The surface this binder covers combines short helices with two glycine-containing loops, and carries both charged and nonpolar side chains. It belongs to a helix-hairpin-helix domain-containing protein from Gammaproteobacteria.

Target sequence: MTLSLGALAATVNINAADAETLSKELKGIGPVKAAAIVEYRKHHGAFSSPDQLTQVEGIGVKLLELNRARIVVREQE

The binder is an antibody Fv, which starts as: VH: EVQLVESGGGLVQPGGSLRLSCAASGFTISDSIIHWVRQAPGKGLEWVGLIIPKKGLAIYDPKFQDRATISADNSKNTAYLQMNSLRAEDTAVYYCARDSELIIEYWGQGTLVTVSS VL: DIQMTQSPSSLSASVGDRVTITCRASRDIDDDLNWYQQKPGKAPKVLIYYADNLEEGVPSRFSGSGSGTDYTLTISSLQPEDFATYYCLQDFGSLDTFGQGTKVEIK

The two are predicted to dock like this:
């Protein structure tokens, strides 16, 4: 098993999770937005902070703040 | 009971400014998002912008970006809309509204601003 | 910017009629669309959220449908209290946009 217990409990890594996991774990993220997150990181490189999610089409500050506590950009030790 | 009460409307000269207040009760504004929406007489609803009071972060429709400021005072449980350089087309009822979980659900009754020479 | 086109701008109907109101977005908005009712002199009231979810306390004669760019509000059997103006609101991304409204008049 590659996931830590902490990651399973509360957070999703937006640089690693696939679209299906993103849409399951993040509130207000449907198939269109989840695919857009994956496409964004493929084209622009990894997110360096959760705030960069607002660069993804369809994801604004409201949706970011709703999900902020669920988001990591790298695994926490 | 959740309530929002707008105040500060009235008659304003062209070129002047408005400063509206949105006093909240029954909830803490820093746990919510507050929107400002206006409606000119006989016209439709027009979104002005929002504030996330916990972050002090405001977002505006580009139409208002250069002359509107939305702010909050969490200690007074109150949000504010300031608009400068007013014109006749800014005559409207101004509403504030609470957004929780991405639904603008609770609205105030509005305050009328009339811009006339 | 996402434009919302709401139609019709007004309609007249009789009590008991089925009424439909449509909103079209300039791009796919991923069901980020809400419907509001506004009666004269009152603040708007949410009816439907996320395209097809009925808000608590709203009569079941109201329903929402659609996906992608095309969304519909339906009143299955119009009642006298349904005289109002109806608005859609898109909530995709950072900016919100209302449709221009549909005034429903009861004959």
């Amino acid at each position: 098993m590659t996931l830590s217990l902490g990651a399973l409990a509360a957070t999703v890594n937006i640089n690693a999770a696939d679209a299906e996991t993103l849409s399951k774990e993040l509130k207000g993220i449907g198939p269109v937005k989840a695919a857009a997150i994956v496409e964004y990181r493929k084209h622009h490189g990894a997110f360096s902070s959760p705030d960069q999610l607002t660069q993804v089409e369809g994801i604004g500050v409201k949706l970011l703040e709703l999900n902020r506590a669920r988001i990591v950009v790298r695994e926490q030790e | 009971e959740v309530q929002l009460v707008e105040s500060g409307g009235g008659l304003v000269q062209p070129g002047g400014s408005l400063r509206l207040s949105c006093a909240a009760s029954g909830f803490t504004i820093s746990d919510s998002i507050i929107h400002w929406v206006r409606q000119a007489p006989g016209k439709g609803l027009e979104w002005v912008g929002l504030i996330i009071p916990k972050k002090g972060l405001a977002i505006y429709d580009p139409k208002f970006q250069d002359r509107a400021t939305i702010s909050a005072d969490n200690s007074k449980n109150t949000a504010y809309l300031q608009m400068n350089s007013l014109r006749a087309e800014d005559t409207a009822v101004y509403y504030c509204a609470r957004d929780s979980e991405l639904i603008i659900e609770y609205w105030g009754q509005g305050t009328l601003v009339t811009v006339s020479s | 910017d996402i434009q919302m086109t709401q139609s019709p701008s007004s309609l007249s109907a009789s009590v008991g009629d089925r009424v439909t109101i449509t909103c079209r977005a300039s791009r796919d908005i991923d069901d980020d669309l809400n419907w509001y009712q506004q009666k004269p002199g009152k603040a708007p009231k949410v009816l439907i959220y996320y395209a097809d979810n009925l808000e608590e306390g709203v009569p079941s004669r109201f329903s929402g449908s659609g996906s992608g760019t095309d969304y519909t509000l339906t009143i299955s059997s119009l009642q006298p209290e349904d005289f109002a103006t109806y608005y859609c609101l898109q909530d995709f991304g950072s900016l919100d946009t209302f449709g221009q409204g549909t005034k429903v008049e009861i004959k």

All structures and binding outcomes here are computed, not measured. The prefixes H: and L: mark the binder's heavy and light chains, and residues without a prefix belong to the target. Numbering runs sequentially along each chain. Each round mutates the parent, the best design so far.

## Round 1

Q: Will H:S32→A/L:S94→N let the binder engage the target more strongly?

A: Yes, more strongly in the prediction, and this variant becomes the parent. The starting design cannot be placed reliably on the target. Now L:N94, in CDR-L3, hydrogen-bonds to the backbone of V61, while H:A32, in CDR-H1, makes no lasting contact. Asparagine's longer reach may help anchor the loop, though the two mutations are not tested separately.

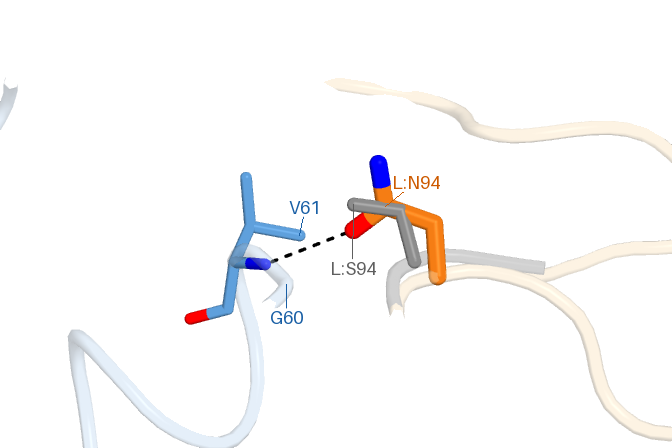
L:S94→N beside target G60 and V61, with the old side chain gray, the new one orange and target residues blue. Each close-up shows one of several predicted models, with close polar atoms joined by dashes; the text goes by what most predictions agree on, which may be fewer bonds.

## Round 2

Q: Does H:K55→R/H:L57→K/L:E55→M undermine what the parent already does well?

A: No, it is predicted to build on it, and all three mutations carry forward. In CDR-H2, H:R55 keeps the lysine's packing and salt bridge with E65 and adds packing against R68, despite their like charges. H:K57 rests on V61 as the leucine did. L:55, in CDR-L2, has no steady contact before or after. This round alone cannot show which mutation helps.

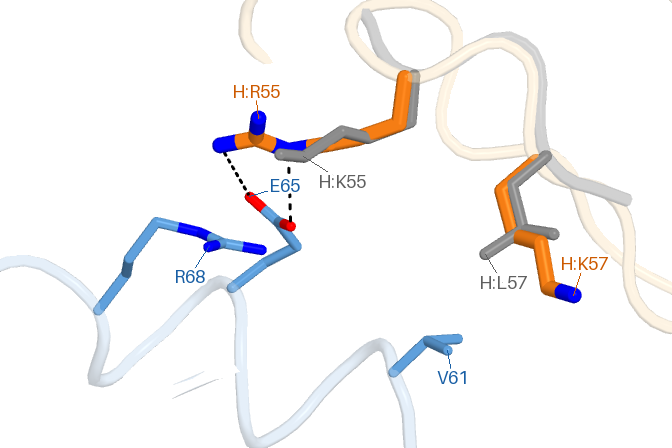
H:K55→R and H:L57→K with target V61, E65 and R68.

## Round 3

Q: Does binding get worse or better with H:E101→I/L:Y50→M?

A: Most likely neither, by the prediction, so the parent stays. In CDR-H3, H:I101 still packs against L66 but gives up the salt bridge to K27. In CDR-L2, L:M50 loses the tyrosine's contact with G28. H:K57 also leaves V61, and L:D30 leaves G30. These contacts appear dispensable, at least in this combination.

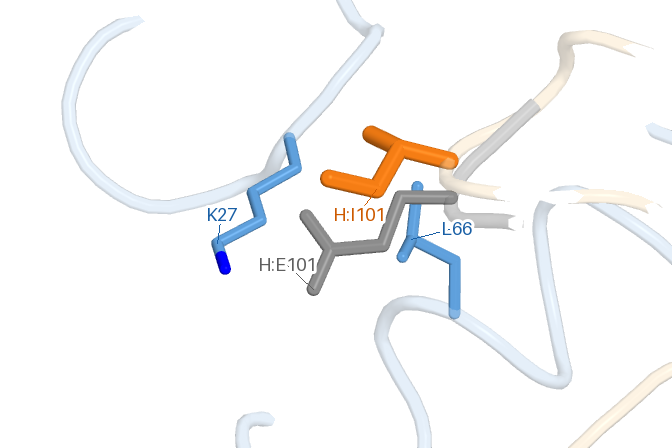
H:E101→I with target K27 and L66.

## Round 4

Q: Will H:E101→M/L:D32→Q/L:N94→S let the binder engage more strongly?

A: No, it is modelled to engage less strongly, and the parent stays. H:M101 merely packs against K27 and leaves L66. In CDR-L1, L:Q32 trades a salt bridge with K33 for a hydrogen bond. L:S94 loses the bond to V61 and only grazes G60. The bonds from L:D30 and L:G93 to the backbones of K33 and G58 also disappear. Since round 3 tolerates losing the K27 bridge, the light-chain mutations are the likelier cause.

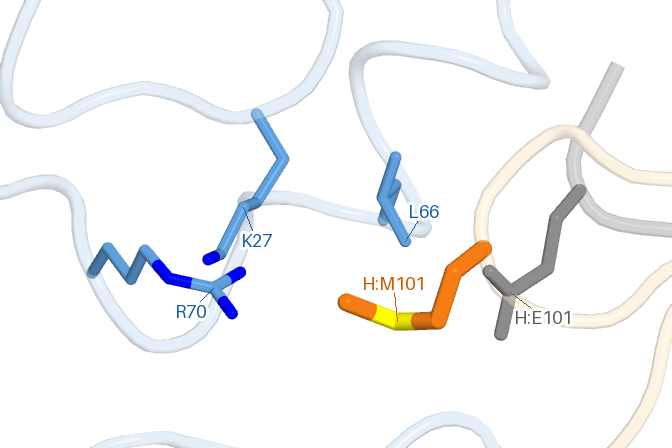
H:E101→M with target K27, L66 and R70.

## Round 5

Q: Does H:R55→V/H:I59→K/L:F92→Y undermine the parent's hold on the target?

A: Yes, severely in the prediction, and the variant is dropped. It has no reliable placement, so only the old contacts offer clues. Valine cannot replace the H:R55 salt bridge to E65, lysine puts a charge where H:I59 meets nonpolar V61, and tyrosine adds a hydroxyl where L:F92 fits among V32, K33, E57 and G58. Any of these could be responsible.

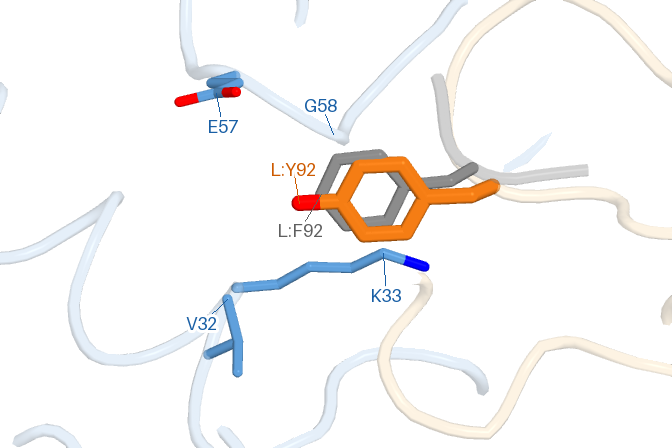
L:F92→Y with target V32, K33, E57 and G58.

## Round 6

Q: Is binding worse or better with H:I52→M/H:E105→Y/L:G93→T?

A: Far worse, according to the computation, so the parent stays. No dependable complex emerges. In the parent, H:I52 packs against V61 and E65, H:E105 makes no steady contact, and L:G93 forms a backbone-to-backbone hydrogen bond with G58. Branched threonine may disfavor the loop shape that glycine allows, although the other mutations could contribute.

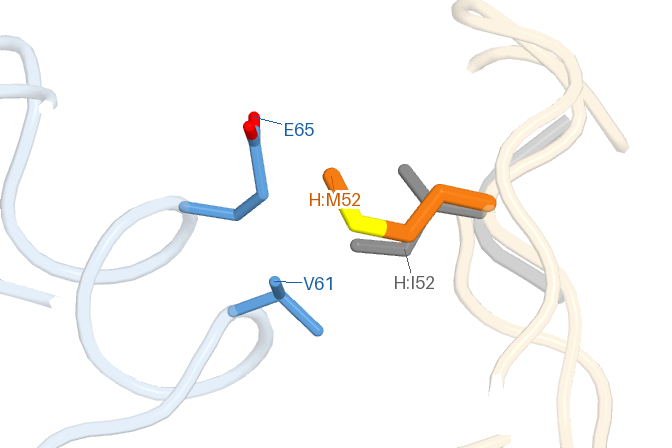
H:I52→M, with the variant laid onto the parent's pose, beside target V61 and E65.

## Round 7

Q: Will H:R55→K/H:K57→L make the binder engage more strongly?

A: No, about as strongly in the model, and the parent is kept. H:K55 retains the E65 salt bridge without packing against R68, and H:L57 still covers V61. Reversing these two mutations from round 2 costs little, which points to L:E55→M as the source of that gain. Direct contacts do not explain such an effect.

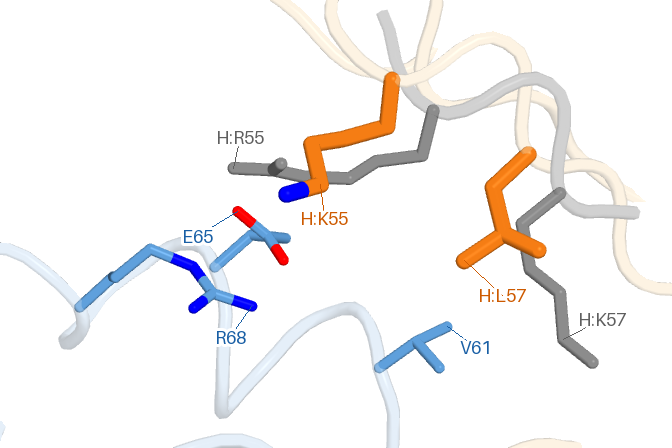
H:R55→K and H:K57→L with target V61, E65 and R68.

## Round 8

Q: Does H:D99→E/L:D30→L/L:F92→S undermine what the parent does well?

A: Yes, it is predicted to undermine it, and nothing carries forward. L:D30, in CDR-L1, hydrogen-bonds to the backbones of G30, V32 and K33 and forms a salt bridge with K33. Aspartate suits this start of a helix, where backbone amides lack helical partners. Leucine keeps only packing against K33. L:S92 reduces phenylalanine's broad contact to a brush with G58, while H:99 skims K62 either way. Heavy-chain packing on V61, K62 and L66 also thins.

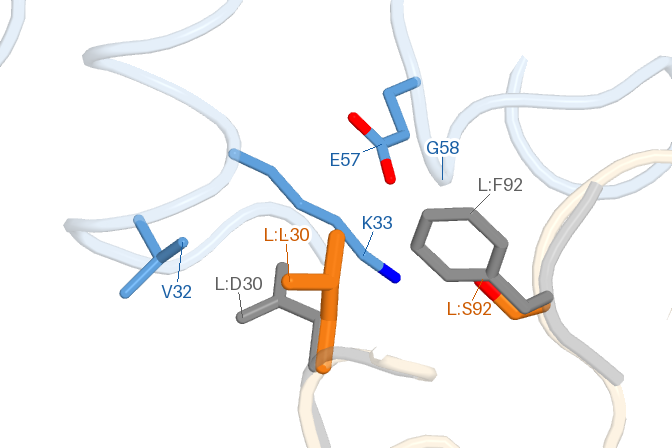
L:D30→L and L:F92→S, with the parent laid onto the new pose, beside target V32, K33, E57 and G58.

## Round 9

Q: Does binding get worse or better with H:S100→E/L:D96→E?

A: Better, the prediction says, and this is the new parent. L:E96, in CDR-L3, keeps the salt bridge to K62, and H:100, in CDR-H3, has no steady contact in either form. H:D99 now packs against K62, while L:D30 loses its contacts with G30 and its bond to V32. Longer reach or added negative charge may suit K62, but the contacts do not settle the cause.

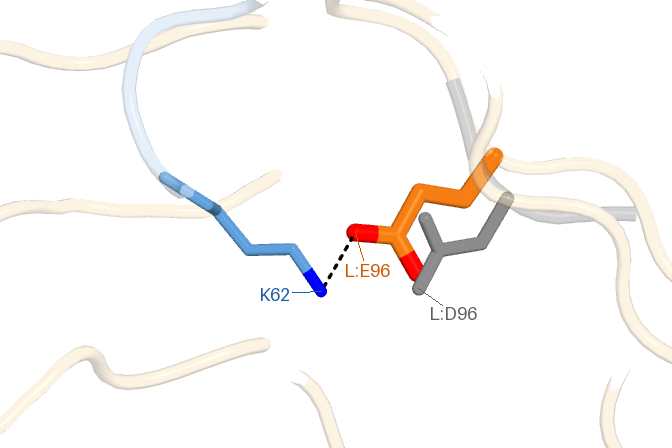
L:D96→E with target K62.

## Round 10

Q: Will H:L102→W/L:D32→Y/L:N94→K let the binder engage more strongly?

A: No, it is expected to engage far less strongly, and the parent stays. The variant finds no convincing position on the target. Tryptophan may be too large where H:L102, in CDR-H3, sits against K62, L63 and L66. Tyrosine removes an acid paired with K33, and lysine replaces the asparagine bonded to V61. Their separate effects are unknown.

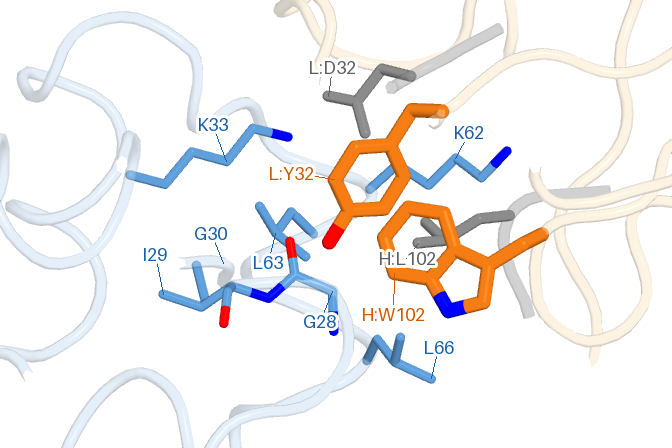
H:L102→W and L:D32→Y with target residues including G28, K33, K62, L63 and L66.

## Round 11

Q: Does H:I29→V/H:I52→V/H:E105→K undermine the parent's hold?

A: No, it builds on it in the model, and all three mutations carry forward. H:V52, in CDR-H2, keeps the packing against V61 and E65 with a smaller side chain. H:29 in CDR-H1 and H:105 in CDR-H3 make no steady contact before or after. Across the interface, L:D30 gains packing on G30 and bonds to the V32 and K33 backbones, suggesting an indirect improvement in fit.

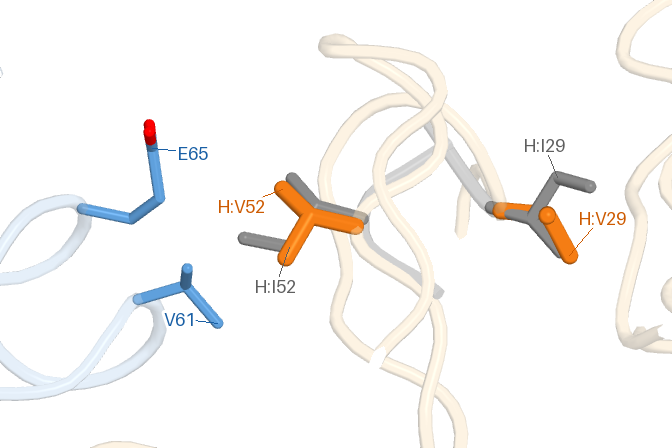
H:I52→V and H:I29→V with target V61 and E65.

## Round 12

Q: Is binding worse or better with H:D99→P/L:D30→G?

A: Worse, as computed, so the parent stays. H:P99, in CDR-H3, loses the aspartate's packing and salt bridge with K62. L:G30 gives up the backbone bonds and the K33 bridge, leaving a faint touch on V32. Each mutation removes an acid from a target lysine, so both plausibly contribute.

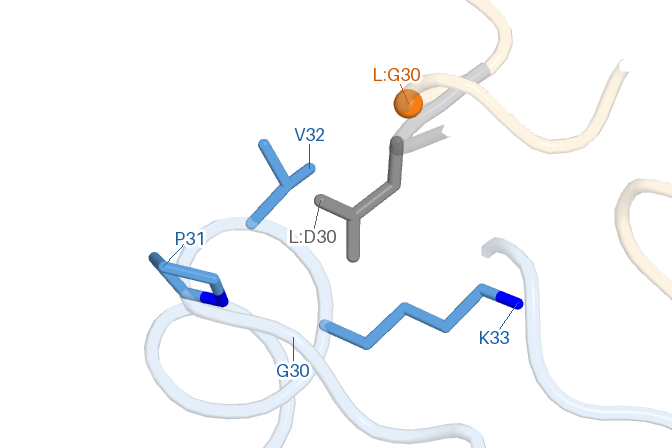
L:D30→G with target G30, P31, V32 and K33.

## Round 13

Q: Will H:L102→Y/L:G93→F make the binder engage more strongly?

A: No, far less strongly by prediction, and the variant is dropped. H:Y102 still packs against K62, L63 and L66 and adds a hydrogen bond to K33. L:F93 lies against E57 and G58 but loses glycine's backbone bond. The L:D30 salt bridge also goes, as does the packing of H:E101 on L66 and L:F92 on E57. The rings seem to make their contacts at their neighbors' expense.

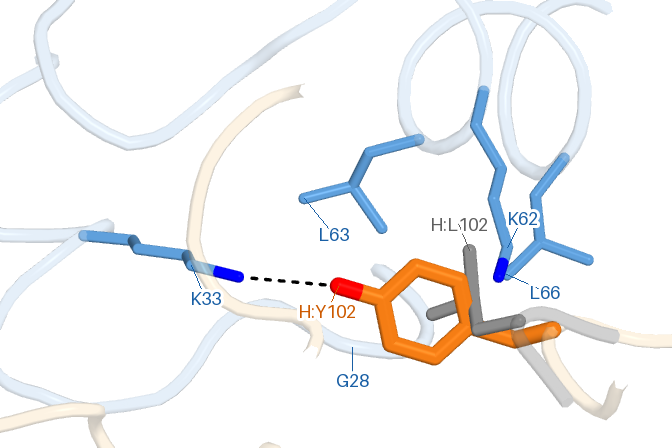
H:L102→Y with target G28, K33, K62, L63 and L66.

## Round 14

Q: Does H:P53→A/H:K57→L/L:D91→N undermine what the parent does well?

A: No, it is predicted to keep pace, and the parent is retained. H:53, in CDR-H2, has no steady contact either way, and H:L57 again covers V61. L:N91, in CDR-L3, loses a salt bridge and only brushes K62. The loss may be tolerable because H:D99 and L:E96 still pair with that lysine.

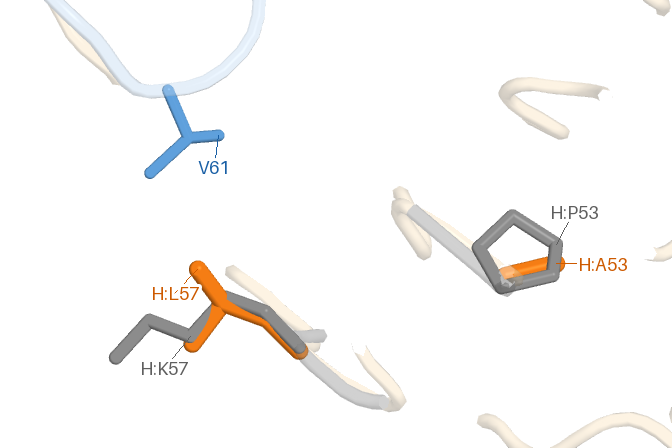
H:K57→L and H:P53→A with target V61.

## Round 15

Q: Does binding get worse or better with H:L102→F/L:R27→P/L:D32→P?

A: Far worse in the prediction, and the parent stays. H:F102 touches the same residues as leucine. The CDR-L1 prolines remove the salt bridges from L:R27 to E57 and L:D32 to K33, and may distort the loop. L:D31 picks up a bridge to K33, but H:R55, H:E101 and L:F92 lose packing on E65, L66 and K33, respectively.

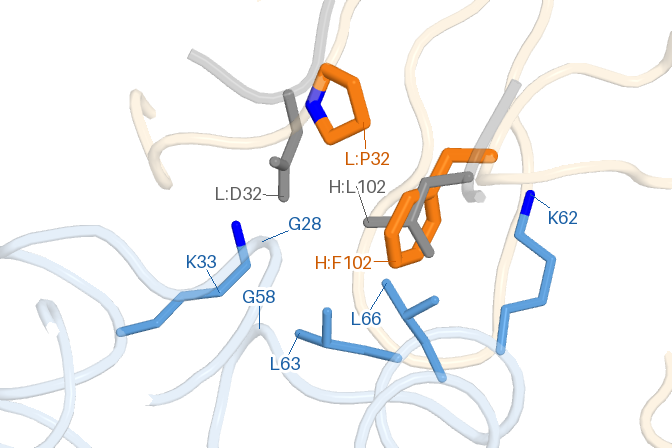
H:L102→F and L:D32→P with target G28, K33, G58, K62, L63 and L66.

## What the predictions favor

The best design comes from round 11 and is predicted to bind far better than the start. It carries H:I29→V/H:S32→A/H:I52→V/H:K55→R/H:L57→K/H:S100→E/H:E105→K and L:E55→M/L:S94→N/L:D96→E.

Final sequence: VH: EVQLVESGGGLVQPGGSLRLSCAASGFTVSDAIIHWVRQAPGKGLEWVGLIVPKRGKAIYDPKFQDRATISADNSKNTAYLQMNSLRAEDTAVYYCARDEELIIKYWGQGTLVTVSS VL: DIQMTQSPSSLSASVGDRVTITCRASRDIDDDLNWYQQKPGKAPKVLIYYADNLMEGVPSRFSGSGSGTDYTLTISSLQPEDFATYYCLQDFGNLETFGQGTKVEIK

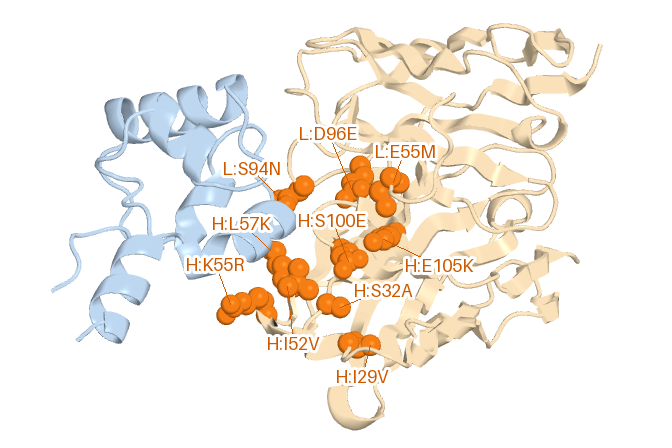
The final complex, with the target pale blue, the binder pale orange and side chains that differ from the start as orange spheres.

The predictions favor acids around two target lysines: L:D30 and L:D32 at K33, and H:D99 and L:E96 at K62. They also favor compact residues that bond to the target's backbone, namely aspartate at L:30, glycine at L:93 and asparagine at L:94. Nonpolar packing comes from L:F92 between K33 and G58, H:L102 against K62, L63 and L66, and H:V52 and H:I59 on V61. Basic side chains meet the target's acids, with arginine at L:27 for E57 and either arginine or lysine at H:55 for E65.

There is apparent latitude at H:57, and the salt bridges from H:E101 and L:D91 seem expendable. The predictions argue against replacing L:D30 or L:F92, enlarging L:G93, putting an aromatic ring at H:102 or adding prolines to CDR-L1. Each of these cautions is an inference from mutations made in combination.